A binder for this site has to solve a mixed chemical problem: exposed strands and helices place oily and aromatic side chains right beside acidic and basic ones. Covering the oily patches can strand a charge or bring like charges together. The target is the ribonuclease E inhibitor RraB from Lacisediminihabitans sp., possibly a single domain of it, and the binder is a 63-residue minibinder.

Target sequence: MADRGKSLEQLLSLSAEQLDQRLGMDDNLSAVREVEHFSYFARRKNADQARESLAAQGFHVEIGRRGLKTILIARRDEDVLPATVEATVRAVFAIVTNTRGDYDGWGGTVEIA

Starting binder: MKKLWLGFAVSLERAIEIAEELAPDSSYELFPFEKNGKYFVMIEDEDGNQYIFRITKEDYEKL

Predicted starting complex, target first:
Amino acid sequence: MADRGKSLEQLLSLSAEQLDQRLGMDDNLSAVREVEHFSYFARRKNADQARESLAAQGFHVEIGRRGLKTILIARRDEDVLPATVEATVRAVFAIVTNTRGDYDGWGGTVEIA
Amino acid sequence: MKKLWLGFAVSLERAIEIAEELAPDSSYELFPFEKNGKYFVMIEDEDGNQYIFRITKEDYEKL
């Protein structure tokens, strides 16, 4: 009866893997692009709490519904250099976990030039 | 220009939900592929925007 949430270590490992994939696609990791971070919550109240903390970190947050769960999308203009990604993933994971959410992952456009 | 977006999600179901949030009011085609021993799905919306998600082998085999 394991939860479907990822551990921080799994998220960091998948993030590093994504950065390798981006390099193989000629993504300029230092380019600033809008990055989206996805989280799920059982209760809207917890997502609202996460939104406050995320907004304090400069994210624009959208909250929606997906079936019986609440989805939260945190958007911010970010580079995807390895150090930036690690710091951001750690920060988002902490906020989402502290508000009883599951941080699912992140993505953004590929920026070649 | 059509968007190429790259990410990951906890499951195929979540990847589809994320694509629906990123490109609402569209229909989608799913194109599984394997690269360097890893498994992916490309979800393409009606406008040709492509959202590539890292997925598990288990989810890949369902496609």

However plausible they look, all structures and binding effects here are computed, not measured. Every edit is to the binder, and each mutant is built from and compared with the reference, the best design so far.

Would p.Arg14Met + p.Glu21Lys help or hurt the interaction? In the binder's first helix, Arg14 rests on target Tyr40 near Lys69, while Glu21 pairs with target Arg66 and lies against Ile71 and Ile73, near Glu62.

Result: Hurt, badly, in the prediction. Met14 meets target Phe38, Tyr40 and Ile71, and Lys21 switches its salt bridge to Glu62. Relieving like-charge neighbours apparently cannot repay what is lost, though either edit could be responsible.

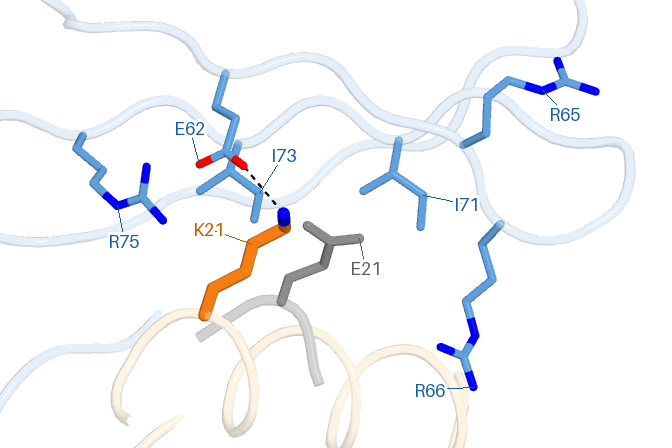
The p.Glu21Lys edit near target Glu62, Arg66 and Ile73, with the old side chain gray, the new one orange and target residues blue. Here and below, any dashes link polar atoms that lie close in one sampled model; the text goes by what most predictions agree on, which may be fewer bonds.

What does p.Leu4Phe + p.Glu17Ile do to affinity? Leu4, on the binder's first strand, touches target Met25 and Val110; helical Glu17 hydrogen-bonds to target Tyr40 and touches Arg66.

Result: Reduces it, as modelled. Phe4 keeps the leucine's contacts, but Ile17 cannot hydrogen-bond to Tyr40, making it the likelier cause.

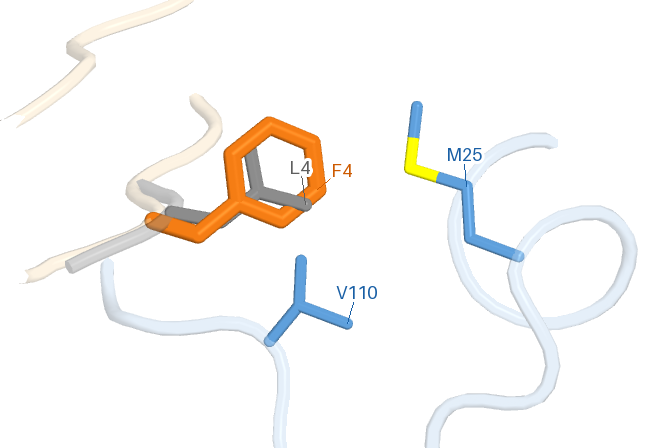
The p.Leu4Phe edit beside target Met25 and Val110.

Say whether p.Lys3Gln + p.Glu20Ala raises binding. Loop residue Lys3 lies against target Thr109, and helical Glu20 forms a salt bridge with target Arg66.

Result: It doesn't; predicted binding falls sharply. Both replacements only graze their partners. The lost salt bridge may matter, but the edits are not separated.

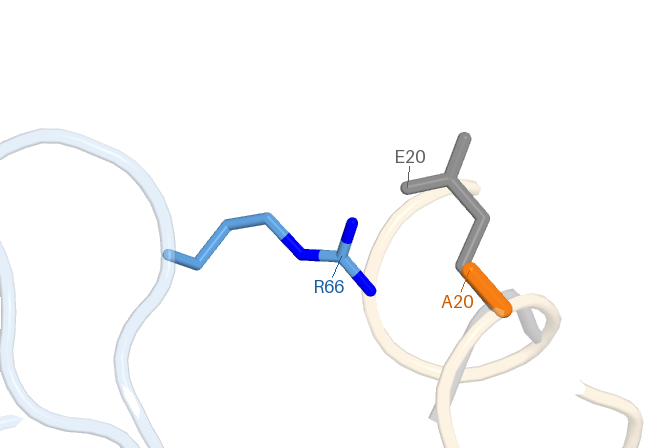
The p.Glu20Ala edit beside target Arg66.

True or false: p.Ser26Glu would boost affinity. Ser26 sits in a binder loop with no lasting target contact.

Result: False; computed affinity goes down. Glu26 makes no lasting contact either, and the contacts leave the drop unexplained.

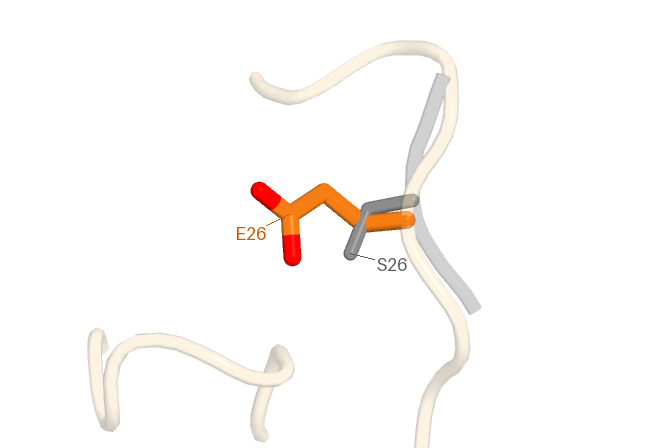
The p.Ser26Glu edit, with no target residue near enough to draw.

Would p.Arg14Leu help or hurt? The binder's arginine lies on target Tyr40, close to the similarly charged Lys69.

Result: It is predicted to hurt greatly. Leu14 touches target Tyr40 and Asp104, while binder Glu20 loses its bridge to Arg66. An oily group may be a poor neighbour for the aspartate.

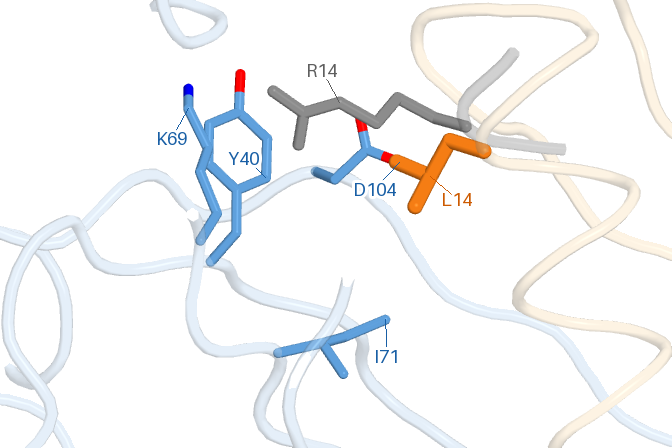
The p.Arg14Leu edit among target Tyr40, Lys69 and Asp104.

How does p.Phe8His affect affinity? Phe8, on the first strand, nestles against target Leu11, Leu14, Gly105 and Trp106.

Result: Expected affinity drops. His8 gains a hydrogen bond to target Gln18 but loses Leu11, suggesting that a smaller, polar ring fills this oily patch less well.

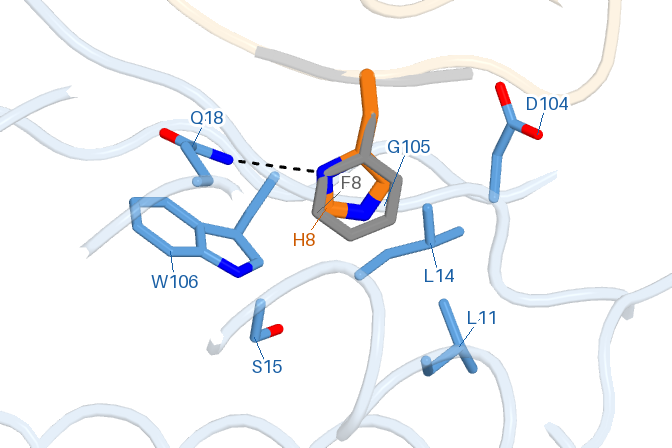
The p.Phe8His edit near target Leu11, Leu14, Gln18 and Trp106.

Say whether p.Phe8Tyr raises binding. It adds a hydroxyl to the ring lying between the target's leucines and its Gly105 and Trp106.

Result: It doesn't; it lowers modelled binding. Tyr8 touches target Lys6 and Leu14 but leaves Leu11, Gly105 and Trp106, perhaps because the patch cannot accommodate the hydroxyl.

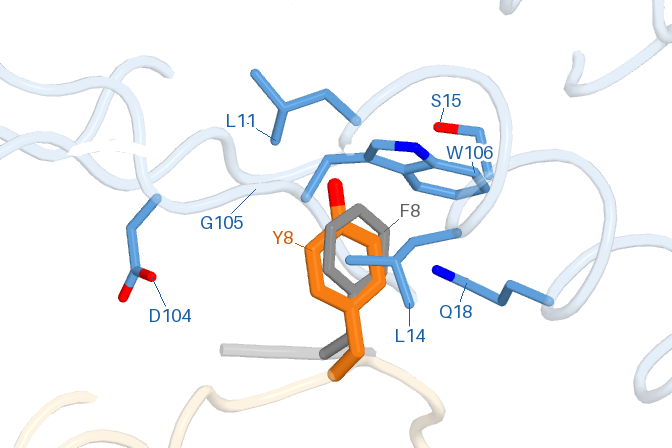
The p.Phe8Tyr edit near target Leu11, Leu14, Gly105 and Trp106.

True or false: p.Trp5Tyr + p.Glu20Arg would boost affinity. Strand residue Trp5 hydrogen-bonds to target Glu36 and covers Phe38, Gly107 and Gly108; Glu20 pairs with target Arg66.

Result: False; predicted affinity plunges. Tyr5 keeps the Glu36 bond and adds one to Gly107's backbone, but loses Phe38. Arg20 has no steady partner, plausibly repelled by Arg66. Both edits could contribute.

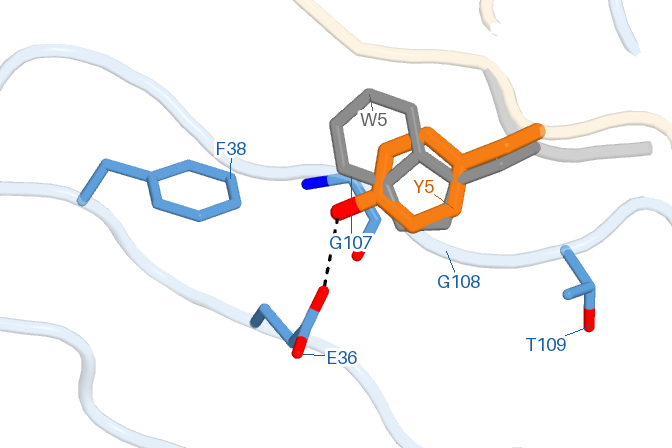
The p.Trp5Tyr edit among target Glu36, Phe38, Gly107 and Gly108.

Would p.Arg14Tyr help or hurt? It replaces the charged side chain lying on target Tyr40, near Lys69, with an aromatic one.

Result: Hurt, severely, by the computation. Tyr14 keeps target Tyr40 and hydrogen-bonds to Lys69, so the contacts hardly account for the fall. As with leucine, losing the positive charge may be the cost.

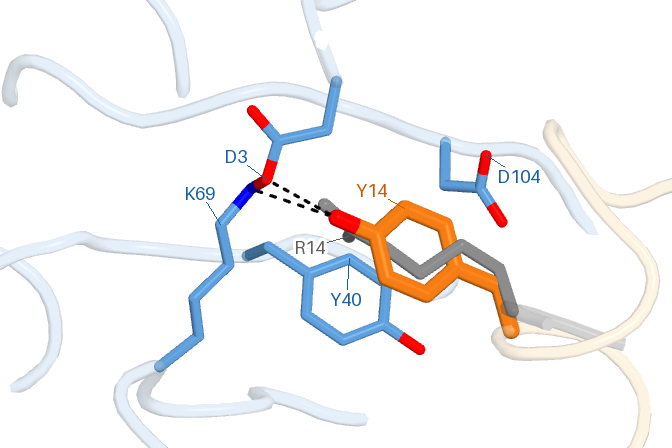
The p.Arg14Tyr edit near target Tyr40, Lys69 and Asp104.

What does p.Glu20Asp do to affinity? It shortens the helical side chain that bridges to target Arg66.

Result: Reduces it, in the prediction. Asp20 retains both the contact and the salt bridge, so the cause is unclear; aspartate's poorer fit in helices is one possibility.

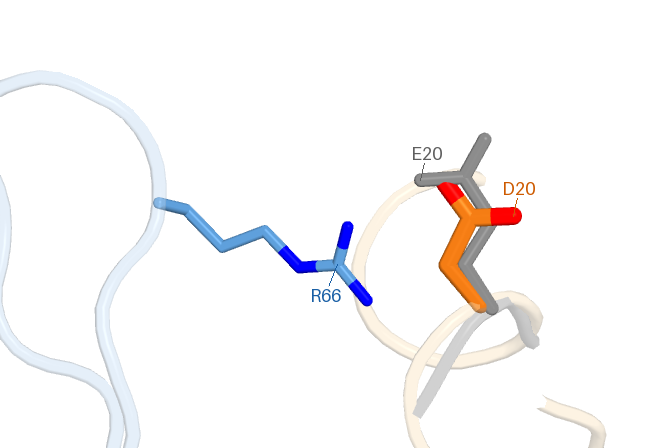
The p.Glu20Asp edit beside target Arg66.

Say whether p.Gly7Ile raises binding. Gly7, within the first strand, just brushes target Gln18, Trp106 and Gly107.

Result: It doesn't; computed binding is far weaker. Ile7 makes only glancing contact, while binder Trp5 loses target Phe38 and binder Phe8 loses target Leu11. The added bulk probably unseats the strand.

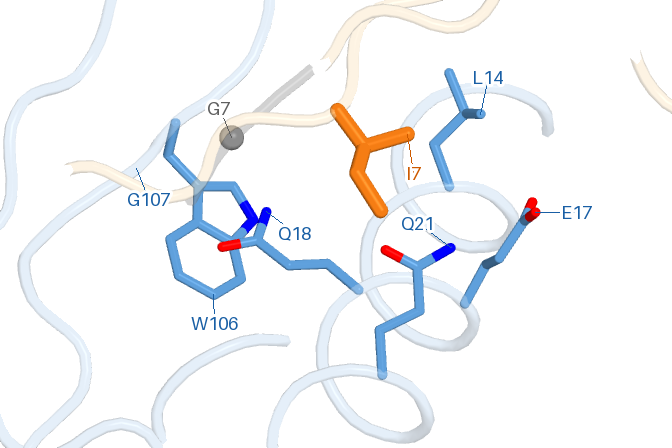
The p.Gly7Ile edit near target Gln18, Trp106 and Gly107.

True or false: p.Val10Ser would boost affinity. Loop residue Val10 touches target Lys6 and Asp104, and hydrogen-bonds to the latter through its backbone.

Result: True, predicted affinity goes up, and this mutant becomes the reference. Ser10 keeps the backbone bond and adds a side-chain bond to Asp104, while binder Arg14 gains a salt bridge to target Asp102. A small hydroxyl seems to suit this acidic spot.

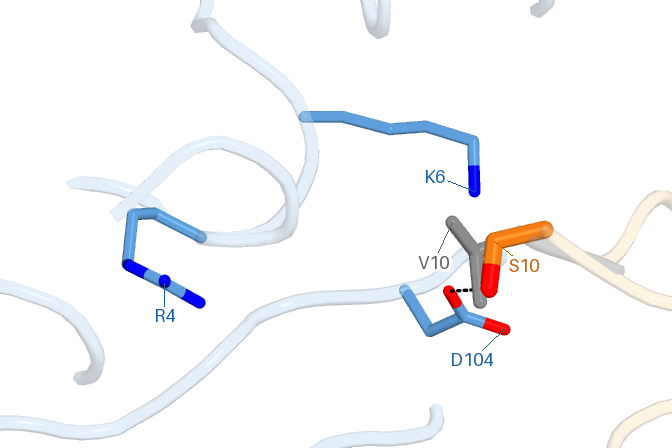
The p.Val10Ser edit near target Lys6 and Asp104.

Would p.Leu4Phe + p.Ile18Lys help or hurt? Leu4 touches target Met25 and Val110, and helical Ile18 leans on target Phe38.

Result: Help, as modelled; both edits join Ser10 in the reference. Phe4 preserves the old contacts. Lys18 still touches Phe38 and reaches target Asp104, forming a salt bridge and a hydrogen bond to its backbone. That makes lysine the likelier contributor, although neither edit is tested alone.

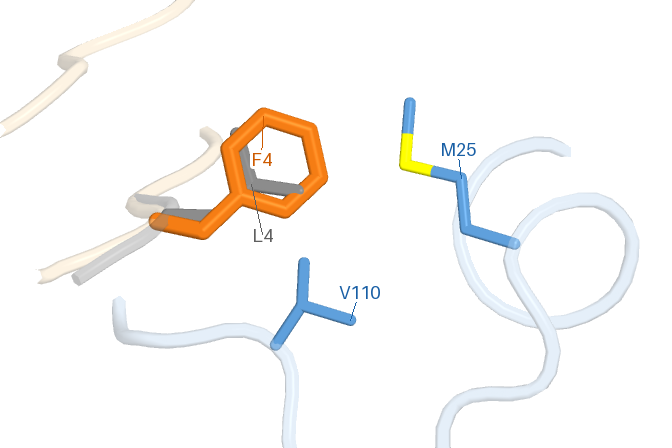
The p.Leu4Phe edit beside target Met25 and Val110.

How does p.Gly7Asn + p.Arg14Met affect affinity? Gly7 grazes target Gln18, Trp106 and Gly107. Arg14 now lies on target Tyr40 and bridges to Asp102 and Asp104.

Result: Expected affinity falls steeply, and the binder shifts position. Asn7 makes only faint contacts, Met14 keeps just Tyr40, and binder Trp5 loses its bond to target Glu36. Crowding and lost charge pairing may both contribute.

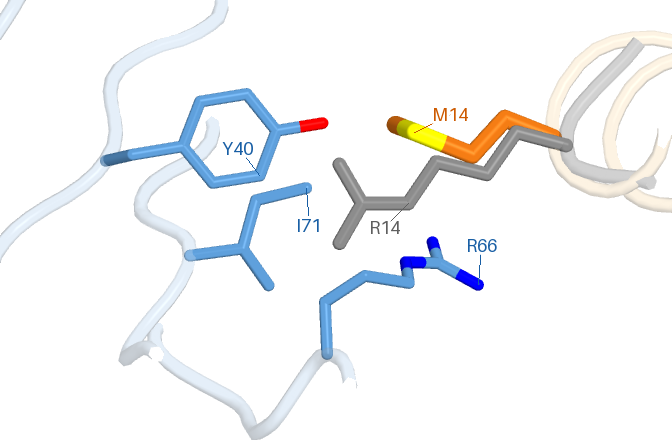
The p.Arg14Met edit near target Tyr40, Arg66 and Ile71, with the old binder laid onto the new pose.

Say whether p.Arg14Met + p.Leu22Lys raises binding. Arg14 pairs with the target's aspartates, and helical Leu22 lies against target Glu36 and Phe38.

Result: It doesn't; predicted binding is much lower. Met14 touches target Tyr40 and Lys69, and Lys22 bridges to Glu36 but leaves Phe38. The new charge pair seemingly cannot offset those losses.

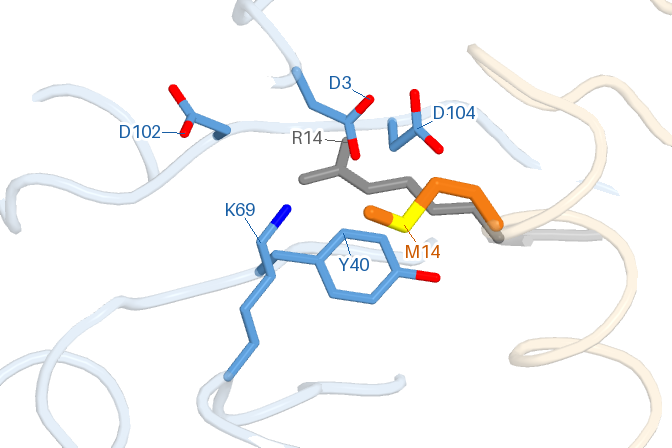
The p.Arg14Met edit among target Tyr40, Lys69, Asp102 and Asp104.

True or false: p.Arg14Lys would boost affinity. It keeps a positive charge where arginine meets target Tyr40, Asp102 and Asp104.

Result: False; computed affinity goes down. Lys14 stays on Tyr40 but pairs with target Asp3 instead. Arginine's broad guanidinium group probably spans Asp102 and Asp104 as a single amine cannot.

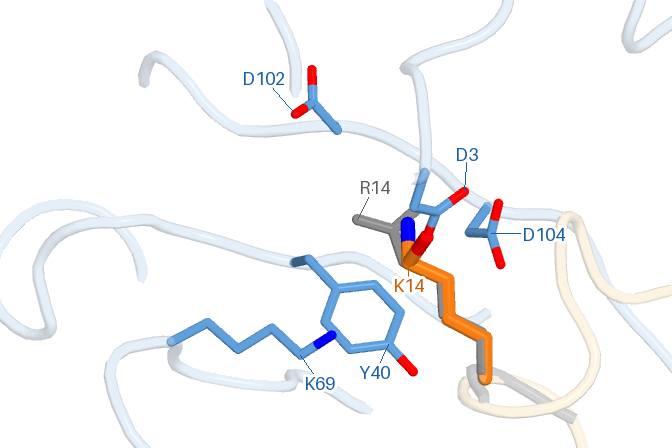
The p.Arg14Lys edit among target Asp3, Tyr40, Asp102 and Asp104.

Would p.Phe8Tyr + p.Glu21Gln help or hurt? Phe8 occupies the target's Leu11, Leu14, Gly105 and Trp106 patch. Glu21 touches target Ile71 and Ile73 and bridges to Arg66, near Glu62.

Result: Neither, really, in the prediction, and the reference stands. Tyr8 touches target Leu14 and Asp104. Gln21 keeps the isoleucines, shedding both the salt bridge and the like-charge pairing. Since tyrosine alone hurt an earlier reference, glutamine might be compensating.

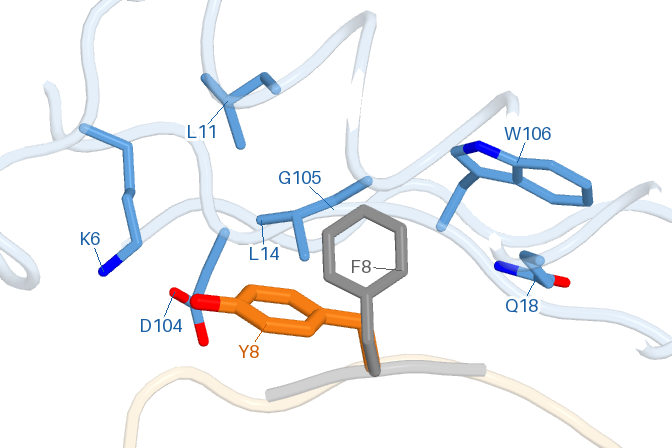
The p.Phe8Tyr edit near target Leu11, Leu14, Asp104 and Trp106.

What does p.Lys18Val + p.Arg54Phe do to affinity? Lys18 engages target Phe38 and Asp104; Arg54, on the binder's fourth strand, bridges to target Glu17.

Result: Reduces it, as modelled. Val18 keeps only Phe38, and Phe54 lies against target Glu17 and Gln18. Each edit gives up a salt bridge, so either may explain the decline.

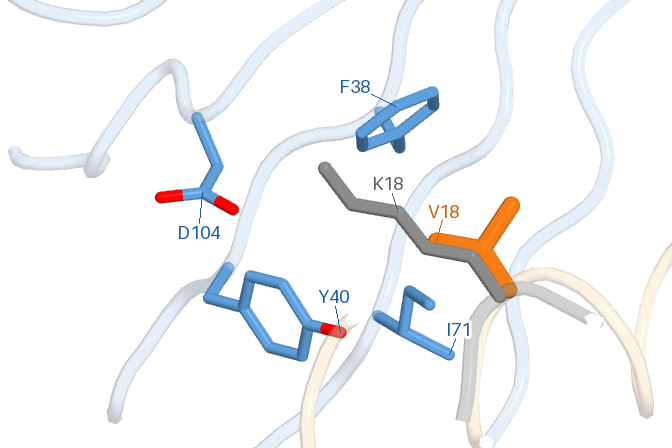
The p.Lys18Val edit near target Phe38 and Asp104.

Say whether p.Glu17Phe raises binding. Binder Glu17 hydrogen-bonds to target Tyr40, touches Arg66 and now bridges to Lys69.

Result: It doesn't; expected binding drops a long way. Phe17 touches only target Ile73, and binder Arg14 loses its bridge to Asp102. This polar, basic surface appears to need the carboxylate.

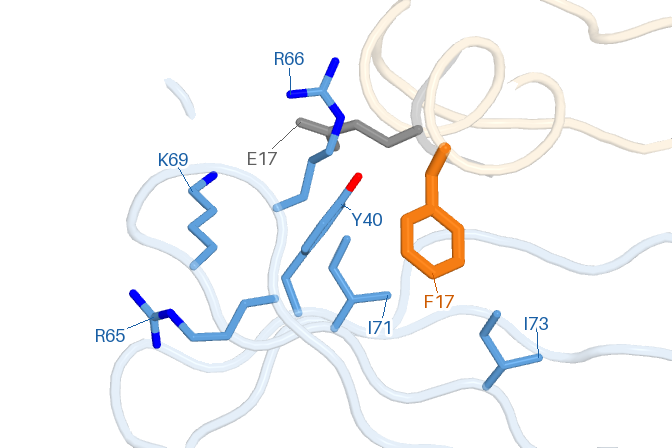
The p.Glu17Phe edit among target Tyr40, Arg66, Lys69 and Ile73.

The best design overall carries p.Leu4Phe + p.Val10Ser + p.Ile18Lys. It is predicted to bind far better than the start, with a confidently modelled interface.

Final binder: MKKFWLGFASSLERAIEKAEELAPDSSYELFPFEKNGKYFVMIEDEDGNQYIFRITKEDYEKL

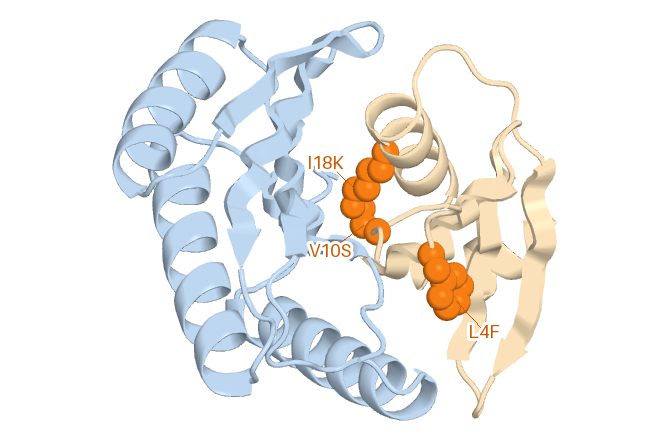
The final complex, with the target pale blue, the binder pale orange and side chains that differ from the start as orange spheres.

The predictions favor a closely seated first strand, with binder positions 4 and 6 hydrogen-bonded to the backbone of target Val110 and Gly108. Along it, they favor a large hydrophobic residue at 4 against target Met25, tryptophan at 5 over target Phe38, glycine at 7, and phenylalanine at 8 against target Leu11 and Leu14.

Beyond the strand, they favor matched polar groups. Binder Ser10, Arg14 and Lys18 gather around target Asp104, with Arg14 also reaching Asp102. Binder Glu17 and Glu20 serve the target's Tyr40, Lys69 and Arg66. Evidence is weaker for binder Leu22 and Arg54, changed only in combinations, and position 21 may tolerate glutamine.

The predictions argue against bulk at 7, polar rings at 8, any of the tested replacements for Arg14, hydrophobic residues at 17, and shortening or reversing the charge of Glu20.